Interviewer: The target is a Tox-ART-HYD1 domain-containing protein from Streptosporangiales.

Target sequence: MPARLWHYTDEQGQRSILESRCLLPSLKDGNPKDARYGDGQYLSDVHPGTMSAAQLARCFVRVPWLSSRFTHYIEVDVTGLELVLCRRHVILVPGREPLALEGRIVCWGVNEWLGT

Starting nanobody, numbered sequentially along the chain: QVQLVESGGGSVQAGGSLRLSCAASGYTDILEYMGWFRQAPGKEREGVAALNLGSGSTYYADSVKGRFTVSLDNAKNTVYLQMNSLKPEDTALYYCAATEKPRPGGSPMPPNIYWGQGTQVTVSA

A model of the two together, with the target as the first chain:
């Protein structure tokens, strides 16, 4: 079981999460074709700097023009959380409540892809 | 709520043109992108073209660059896909899609996306 996972977001999202110290869930109720793996917080095992924002958009949401949503990250200690592997690189913390991040934020930054 | 209504699909011979339309209604102020996906039988749905409603920036899949053009009629909240030089491999069910602006503090996965019903495009050799 991994101890660390990454939440990918944009600059505004990163700022808001760091300020509130919580991560809001994605909820199925808004659109029946969205949240296909269930309600909760979606995280990844992709290490920052190993995929570009465009690659992350293709990998995470299969919508290639949403690359601007995956420019920043927060590394989260997920010890003790229930994790559901939805598909390759997409992990769900199931639930309908905000996830408290006090004591779980390890580091954060810009996803600078240095591809070769 | 946002509703998307597509039109303009049909059959055409290779080399021909079609123009798809997608009209958005409802709370359209929350939308960031409107665009087009397509899905051929037995294949995964793929993104084709999209337009940022604020900036006008566009995206095109490599397979359609130079042949397809996405455009916006802002007064009608309608996005068009002009498809020129059509090939049999462009045959698919085409879906209009609209994505919401990201919510601060929330996950961008999965995105909030509104989908149209789909319109068939068939390109014969």
């Amino acid at each position: 079981m991994p101890a660390r996972l990454w939440h990918y977001t944009d600059e505004q999202g990163q700022r808001s999460i760091l300020e509130s110290r919580c991560l809001l869930p994605s909820l199925k109720d808004g659109n029946p074709k969205d949240a296909r793996y269930g309600d909760g917080q979606y995280l990844s095992d992709v290490h920052p700097g190993t995929m570009s924002a465009a690659q992350l958009a293709r990998c995470f949401v299969r919508v290639p023009w949403l690359s601007s949503r995956f420019t920043h990250y927060i590394e989260v200690d997920v010890t003790g959380l229930e994790l559901v592997l939805c598909r390759r690189h997409v992990i769900l913390v199931p639930g309908r409540e905000p996830l408290a991040l006090e004591g779980r934020i390890v580091c954060w930054g810009v996803n600078e892809w240095l591809g070769t | 709520q946002v509703q998307l209504v597509e039109s303009g699909g049909g059959s055409v011979q290779a080399g021909g043109s079609l123009r798809l339309s997608c009209a958005a209604s409802g709370y359209t102020d929350i939308l960031e992108y409107m665009g087009w996906f397509r899905q051929a039988p037995g294949k995964e749905r793929e993104g084709v073209a999209a337009l940022n409603l604020g900036s006008g920036s566009t995206y095109y899949a490599d397979s359609v660059k130079g042949r397809f053009t996405v455009s916006l009629d802002n007064a009608k909240n309608t996005v068009y896909l002009q498809m020129n030089s059509l090939k049999p491999e462009d045959t698919a069910l085409y879906y209009c899609a609209a994505t919401e602006k990201p919510r601060p503090g929330g996950s961008p996965m999965p995105p909030n996306i509104y989908w149209g019903q789909g319109t068939q495009v068939t390109v014969s050799a």

Every structure and outcome here is a prediction, with nothing measured.

The first round makes Y59R in the binder's CDR2. What happens?

Designer: Computed binding drops sharply. Y59 rests against the target's P64 and W65, and with arginine the model finds no reliable placement for the binder. Proline and tryptophan rings make good partners for an aromatic side chain, and a flexible, charged one is probably a poor substitute. The starting design remains the template, the best so far, on which the next mutation is made.

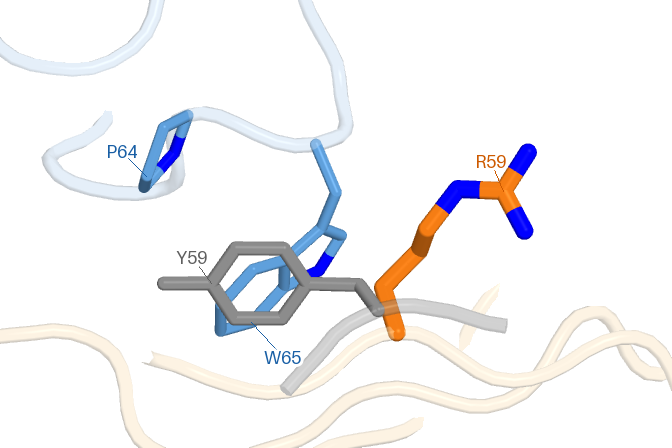
Y59R beside target P64 and W65, with the old side chain gray, the new one orange and target residues blue. The close-ups each come from a single predicted structure, whose polar contacts are dashed; only those that persist from model to model count as bonds in the text.

Interviewer: What about P102E, in CDR3?

Designer: It ranks far lower. P102 only grazes the target's D10 and R69, yet the variant has no dependable pose. Such light contacts don't explain the loss, though proline may help shape the loop. The template keeps P102.

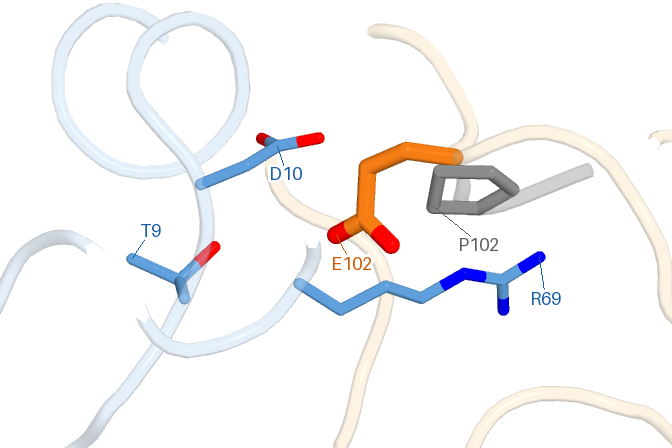
P102E with target T9, D10 and R69.

Interviewer: And P110T, further along CDR3?

Designer: The modelled interface improves, and this becomes the template. Proline simply lies against the target's Y42. Threonine keeps that contact, adds packing against target D34, and hydrogen bonds to target S26 and the D34 backbone. The binder's M109 loses its backbone hydrogen bond to S26 but reaches target V90, while binder P102 settles against target R69. Threonine probably suits this partly polar spot because it combines a hydroxyl with a small packing surface.

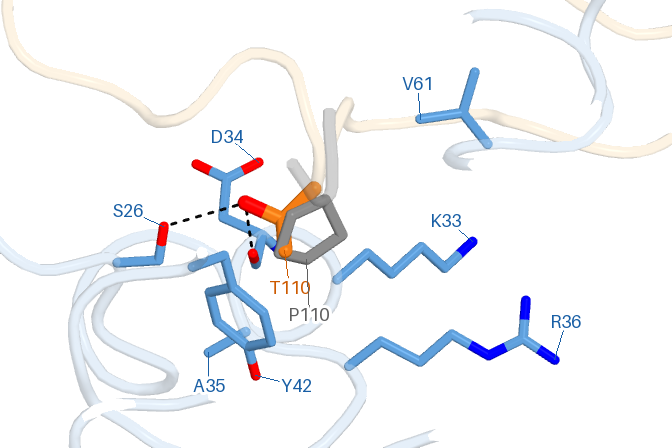
P110T among target S26, D34, Y42 and their neighbours.

Interviewer: How does T110G compare with that template?

Designer: Computed binding goes down. Without a side chain, position 110 loses its contacts with target S26, D34 and Y42, and merely brushes V61. A new backbone hydrogen bond between binder G105 and target L24 apparently doesn't compensate, so T110 stays.

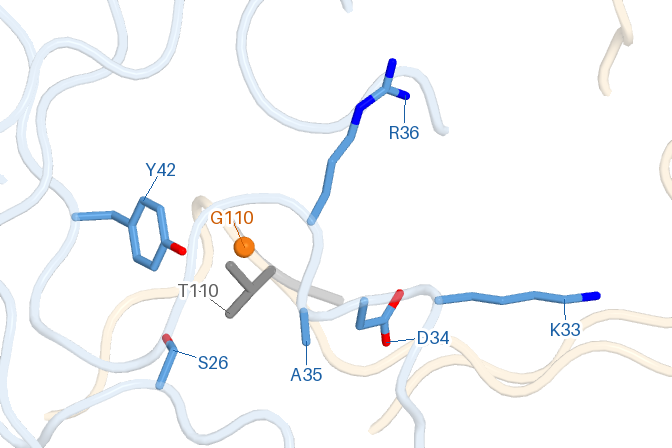
T110G with target S26, D34 and Y42.

Interviewer: Suppose Y33F in CDR1 comes with T110Y?

Designer: The pair ranks lower and is dropped. F33 still lies against target W65 and L66, but lacks the hydroxyl that bonds to the W65 backbone. Y110 meets target D34, Y37 and Y42 without threonine's hydrogen bonds. The binder's P111 and N112 also lose contact with target L66 and N31, respectively. Both mutations remove polar contacts, so either could be responsible.

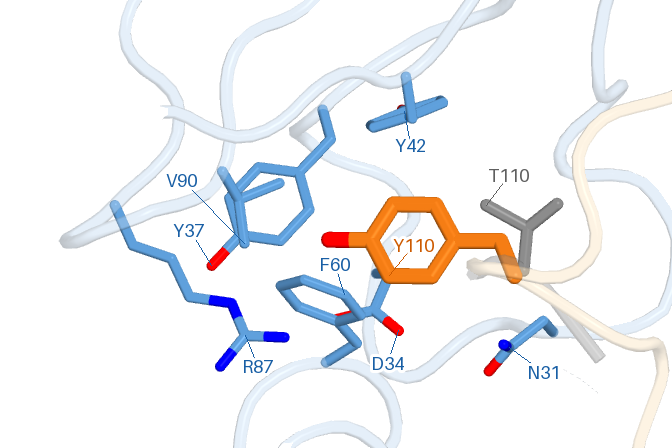
T110Y near target D34, Y37 and Y42.

Interviewer: What comes of G35K in CDR1 together with P102L?

Designer: By the model, that design is much less likely to bind. In the template, G35 just reaches target W65 and P102 leans on target R69, whereas the variant cannot be placed with confidence. Lysine may crowd the tryptophan, or losing proline may unsettle CDR3. Neither mutation is kept.

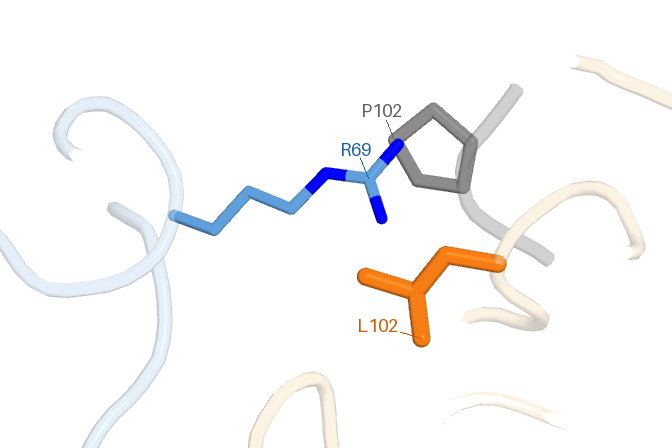
P102L next to target R69.

Interviewer: How does M109L in CDR3 fare?

Designer: The modelled interface deteriorates. M109 sits in a hydrophobic patch formed by the target's Y42, L43, F60 and V90. Leucine loses L43 while keeping the rest, and binder T110 gains a backbone hydrogen bond to target N31. Methionine's longer, unbranched chain seems to fit the patch better, and it stays.

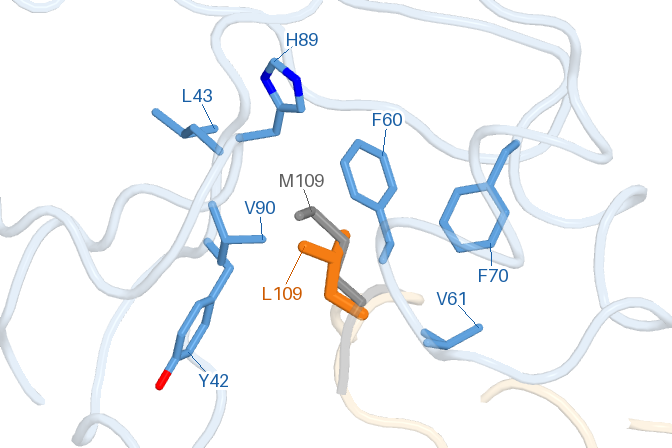
M109L among target Y42, L43, F60 and V90.

Interviewer: What if G35K is paired with Y114F in CDR3?

Designer: Computed binding falls steeply, leaving the template unchanged. No trustworthy pose emerges. Y114 has no steady contact with the target, while G35 lies close to target W65, so suspicion falls on the lysine, although it is not tested alone.

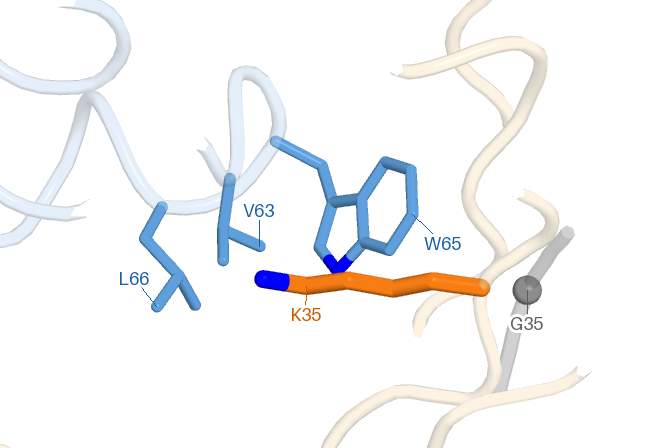
G35K overlaid on the earlier design's pose, with target V63, W65 and L66.

Interviewer: And A50G, in CDR2?

Designer: It ranks far below the template. The methyl group of A50 touches target W65, and without it the binder has no convincing placement. That small hydrophobic contact may help seat the tryptophan, or glycine may loosen the local backbone. Alanine is retained.

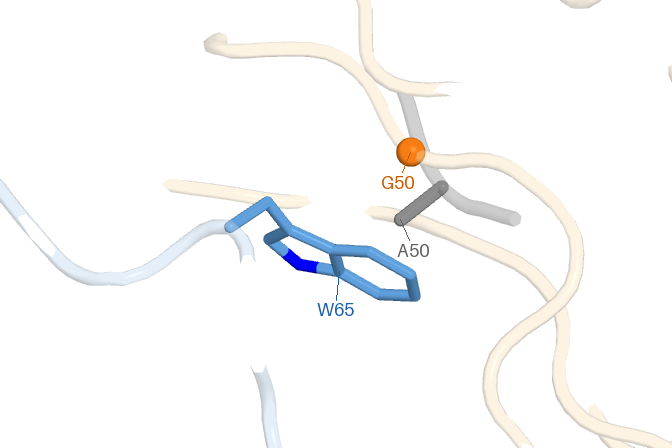
A50G beside target W65.

Interviewer: This round combines P111R and N112F in CDR3. What is the result?

Designer: Binding becomes far less likely in the model, and both are discarded. P111 nestles against the target's V61 and L66, and N112 against its N31. The variant's pose is too uncertain to read contacts from. A charge beside hydrophobic residues or a bulky ring at a polar contact could each be the cause.

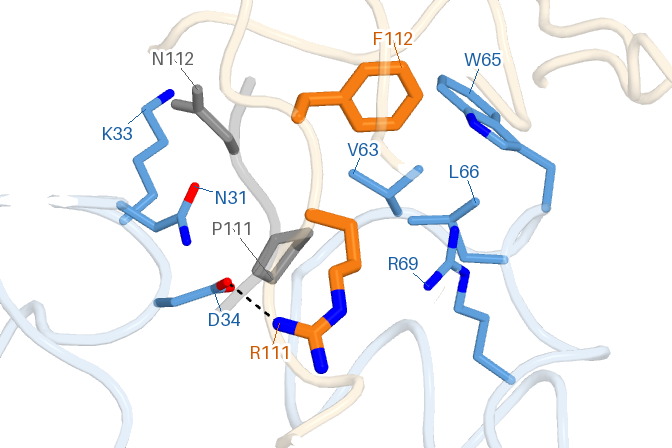
P111R and N112F with target N31, W65, L66 and nearby residues.

Interviewer: What do G105Q and P111V, both in CDR3, do?

Designer: The ranking is about the same, so the template stands. G105 only skims target L24, whereas glutamine packs against it. V111 preserves proline's contacts with target V61 and L66 and adds R69. However, binder Y33 loses its hydrogen bond to the target's W65 backbone, and binder P102 comes away from R69. The gains and losses may cancel.

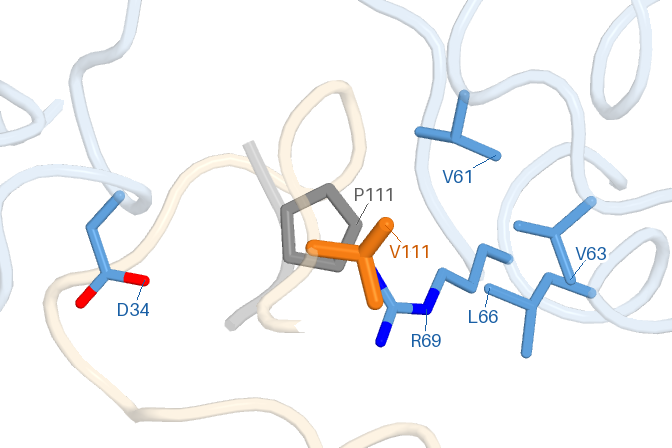
P111V near target V61, L66 and R69.

Interviewer: How about S107E with P108Y, in the same loop?

Designer: The modelled interface deteriorates badly, and neither is carried forward. S107 lightly touches target S26 and Y42, while P108 fits against target T9, R69 and F70. With both replaced, no reliable pose remains. There may be too little room for larger side chains, or the loop may need proline's rigidity.

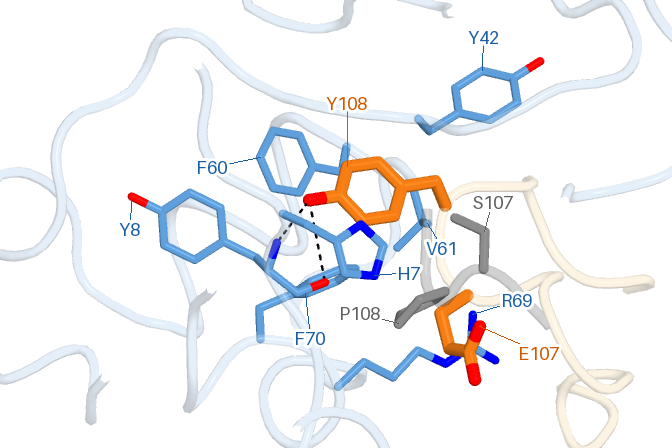
S107E and P108Y with target Y42, R69, F70 and their neighbours.

Interviewer: What happens when T110P restores the original proline alongside P111V?

Designer: Computed binding holds about level, and the template stays. P110 keeps target Y42 but gives up threonine's hydrogen bonds, while V111 still meets target V61 and L66. Binder M109 loses target L43. Meanwhile, the binder's S107 and M109 backbone hydrogen bond to target S26, and its R103 bonds to the backbone of target L27. These contacts may make up for the missing threonine.

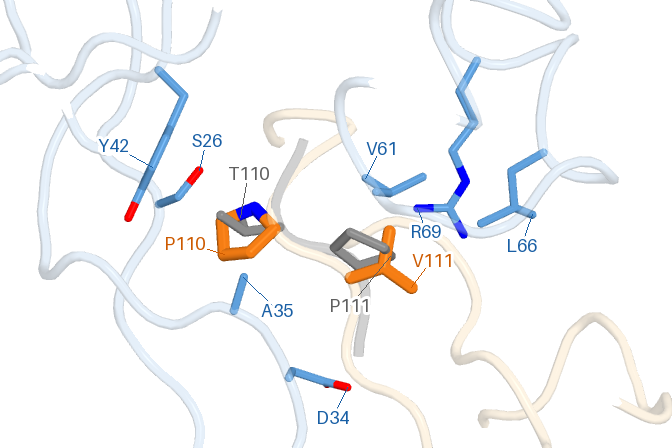
T110P and P111V beside target S26, Y42, V61 and L66.

Interviewer: And G35K combined with P108R?

Designer: That ranks much lower and is set aside. The model cannot settle on a pose. Arginine removes the proline ring that fits against target T9, R69 and F70, and lysine again adds bulk near target W65. Either could be enough.

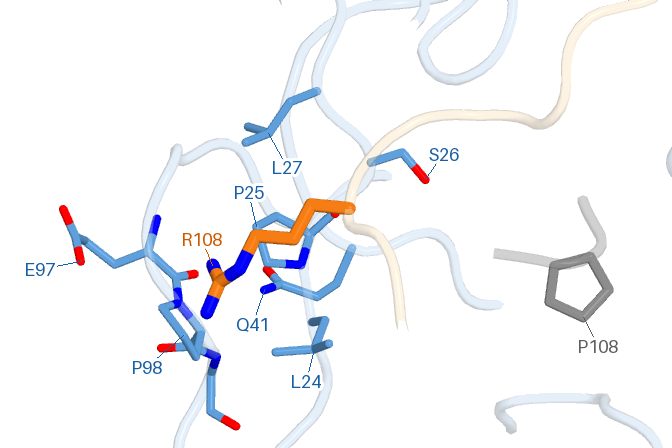
P108R overlaid on the earlier design's pose, with target L24, P25, S26 and L27.

Interviewer: What about Y33M with A50I?

Designer: Predicted binding goes far down, with no credible placement, so both original residues stay. Y33 and A50 each contact target W65, and Y33 also touches L66. Methionine gives up the ring and its hydrogen-bonding hydroxyl, while isoleucine may overfill alanine's space. Their effects can't be separated here.

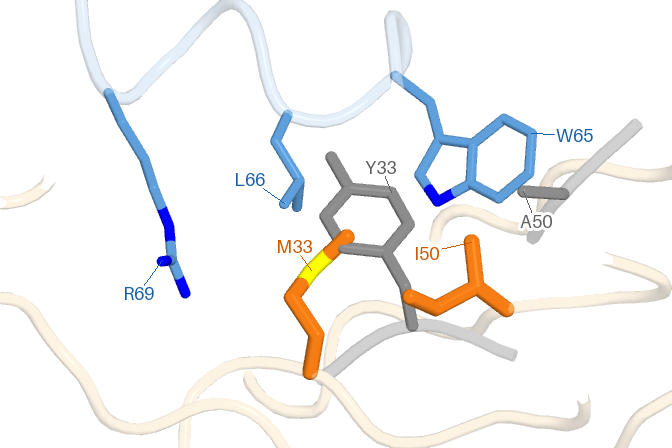
Y33M and A50I with target W65, L66 and R69.

Interviewer: How do S107T and T110S fare together?

Designer: They rank roughly even with the template, which is kept. T107 rests on target H7, where serine only brushed S26 and Y42. S110 retains target Y42 and trades the D34 contacts for hydrogen bonds to K28, with its backbone bonding to S26. The backbones of binder G105 and G106 gain bonds to target L24 and H7, but binder M109 and N112 lose target V90 and N31. Small hydroxyl side chains seem acceptable at both positions.

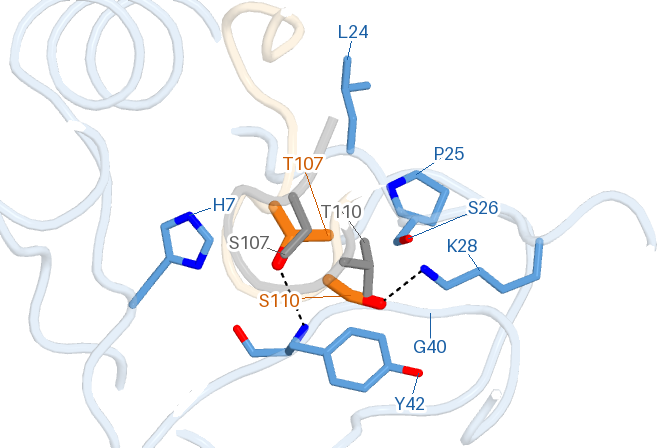
S107T and T110S near target H7, S26, K28 and Y42.

Interviewer: What does G35Y with G105T give?

Designer: A design far less likely to bind, by the model, and it is dropped. The two glycines lie just within reach of target W65 and L24, respectively, and the variant has no clear pose. Every larger residue tried at 35 accompanies a steep loss, which suggests crowding, though always with a second mutation present.

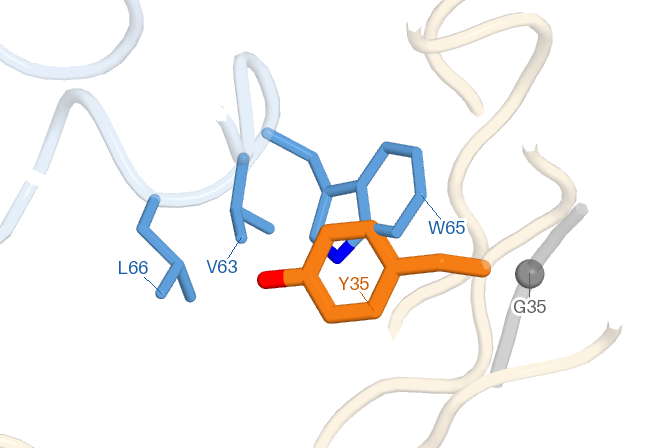
G35Y overlaid on the earlier design's pose, with target V63, W65 and L66.

Interviewer: And G105Q with its CDR3 neighbour G106V?

Designer: The modelled interface improves greatly, making this the template. The glycines offered almost no contact. Now Q105 lies against the target's S16, I17 and L24, hydrogen bonds to S20 and the C22 backbone, and pairs its own backbone with that of L24. V106 packs against target L24 and S26. Binder S107 also gains a hydrogen bond to the target's Y42 backbone, and binder P108 reaches target Y8.

G105Q brought no overall gain alongside P111V, so V106 may help position the glutamine. Without a test of G106V alone, the credit belongs to the pair.

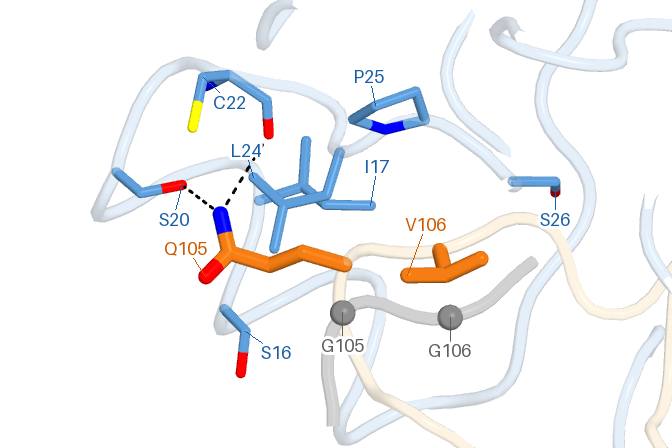
G105Q and G106V among target S16, I17, S20, C22, L24 and S26.

Interviewer: Which design is best overall?

Designer: The one carrying G105Q, G106V and P110T. It ranks far above the start, and its interface is predicted with confidence.

Final sequence: QVQLVESGGGSVQAGGSLRLSCAASGYTDILEYMGWFRQAPGKEREGVAALNLGSGSTYYADSVKGRFTVSLDNAKNTVYLQMNSLKPEDTALYYCAATEKPRPQVSPMTPNIYWGQGTQVTVSA

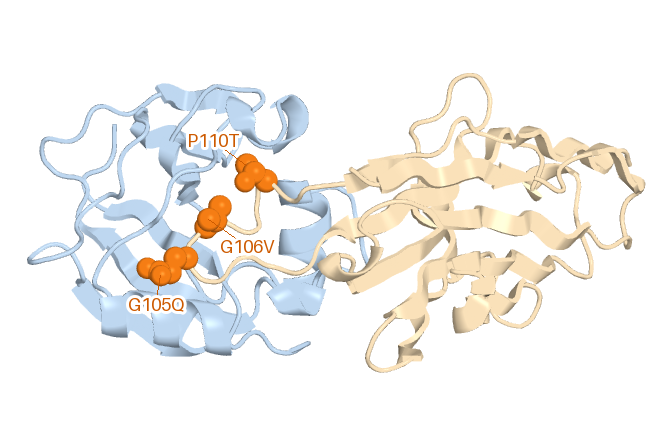
The whole final complex, with the target pale blue, the binder pale orange and the side chains changed by G105Q, G106V and P110T as orange spheres.

Interviewer: What does this target want from a binder?

Designer: The predictions favor a close fit around target W65, supplied by the binder's aromatic Y33, F37 and Y59 and small A50, with glycine left at 35. Acidic binder residues E32 and E44 form salt bridges to target R69 and R62, though no round tests them.

In CDR3, they favor glutamine and valine together at 105 and 106 to engage the region around target L24, and methionine at 109 for the hydrophobic patch. Small hydroxyl side chains suit 107 and 110, prolines are best kept at 102 and 108, and a compact nonpolar residue suits 111.

They argue against arginine at 59, glutamate at 102, leucine at 109 and glycine at 50 or 110. Bulk at 35, 108 or 110 and charge at 111 also look unfavorable, although that evidence comes only from paired mutations.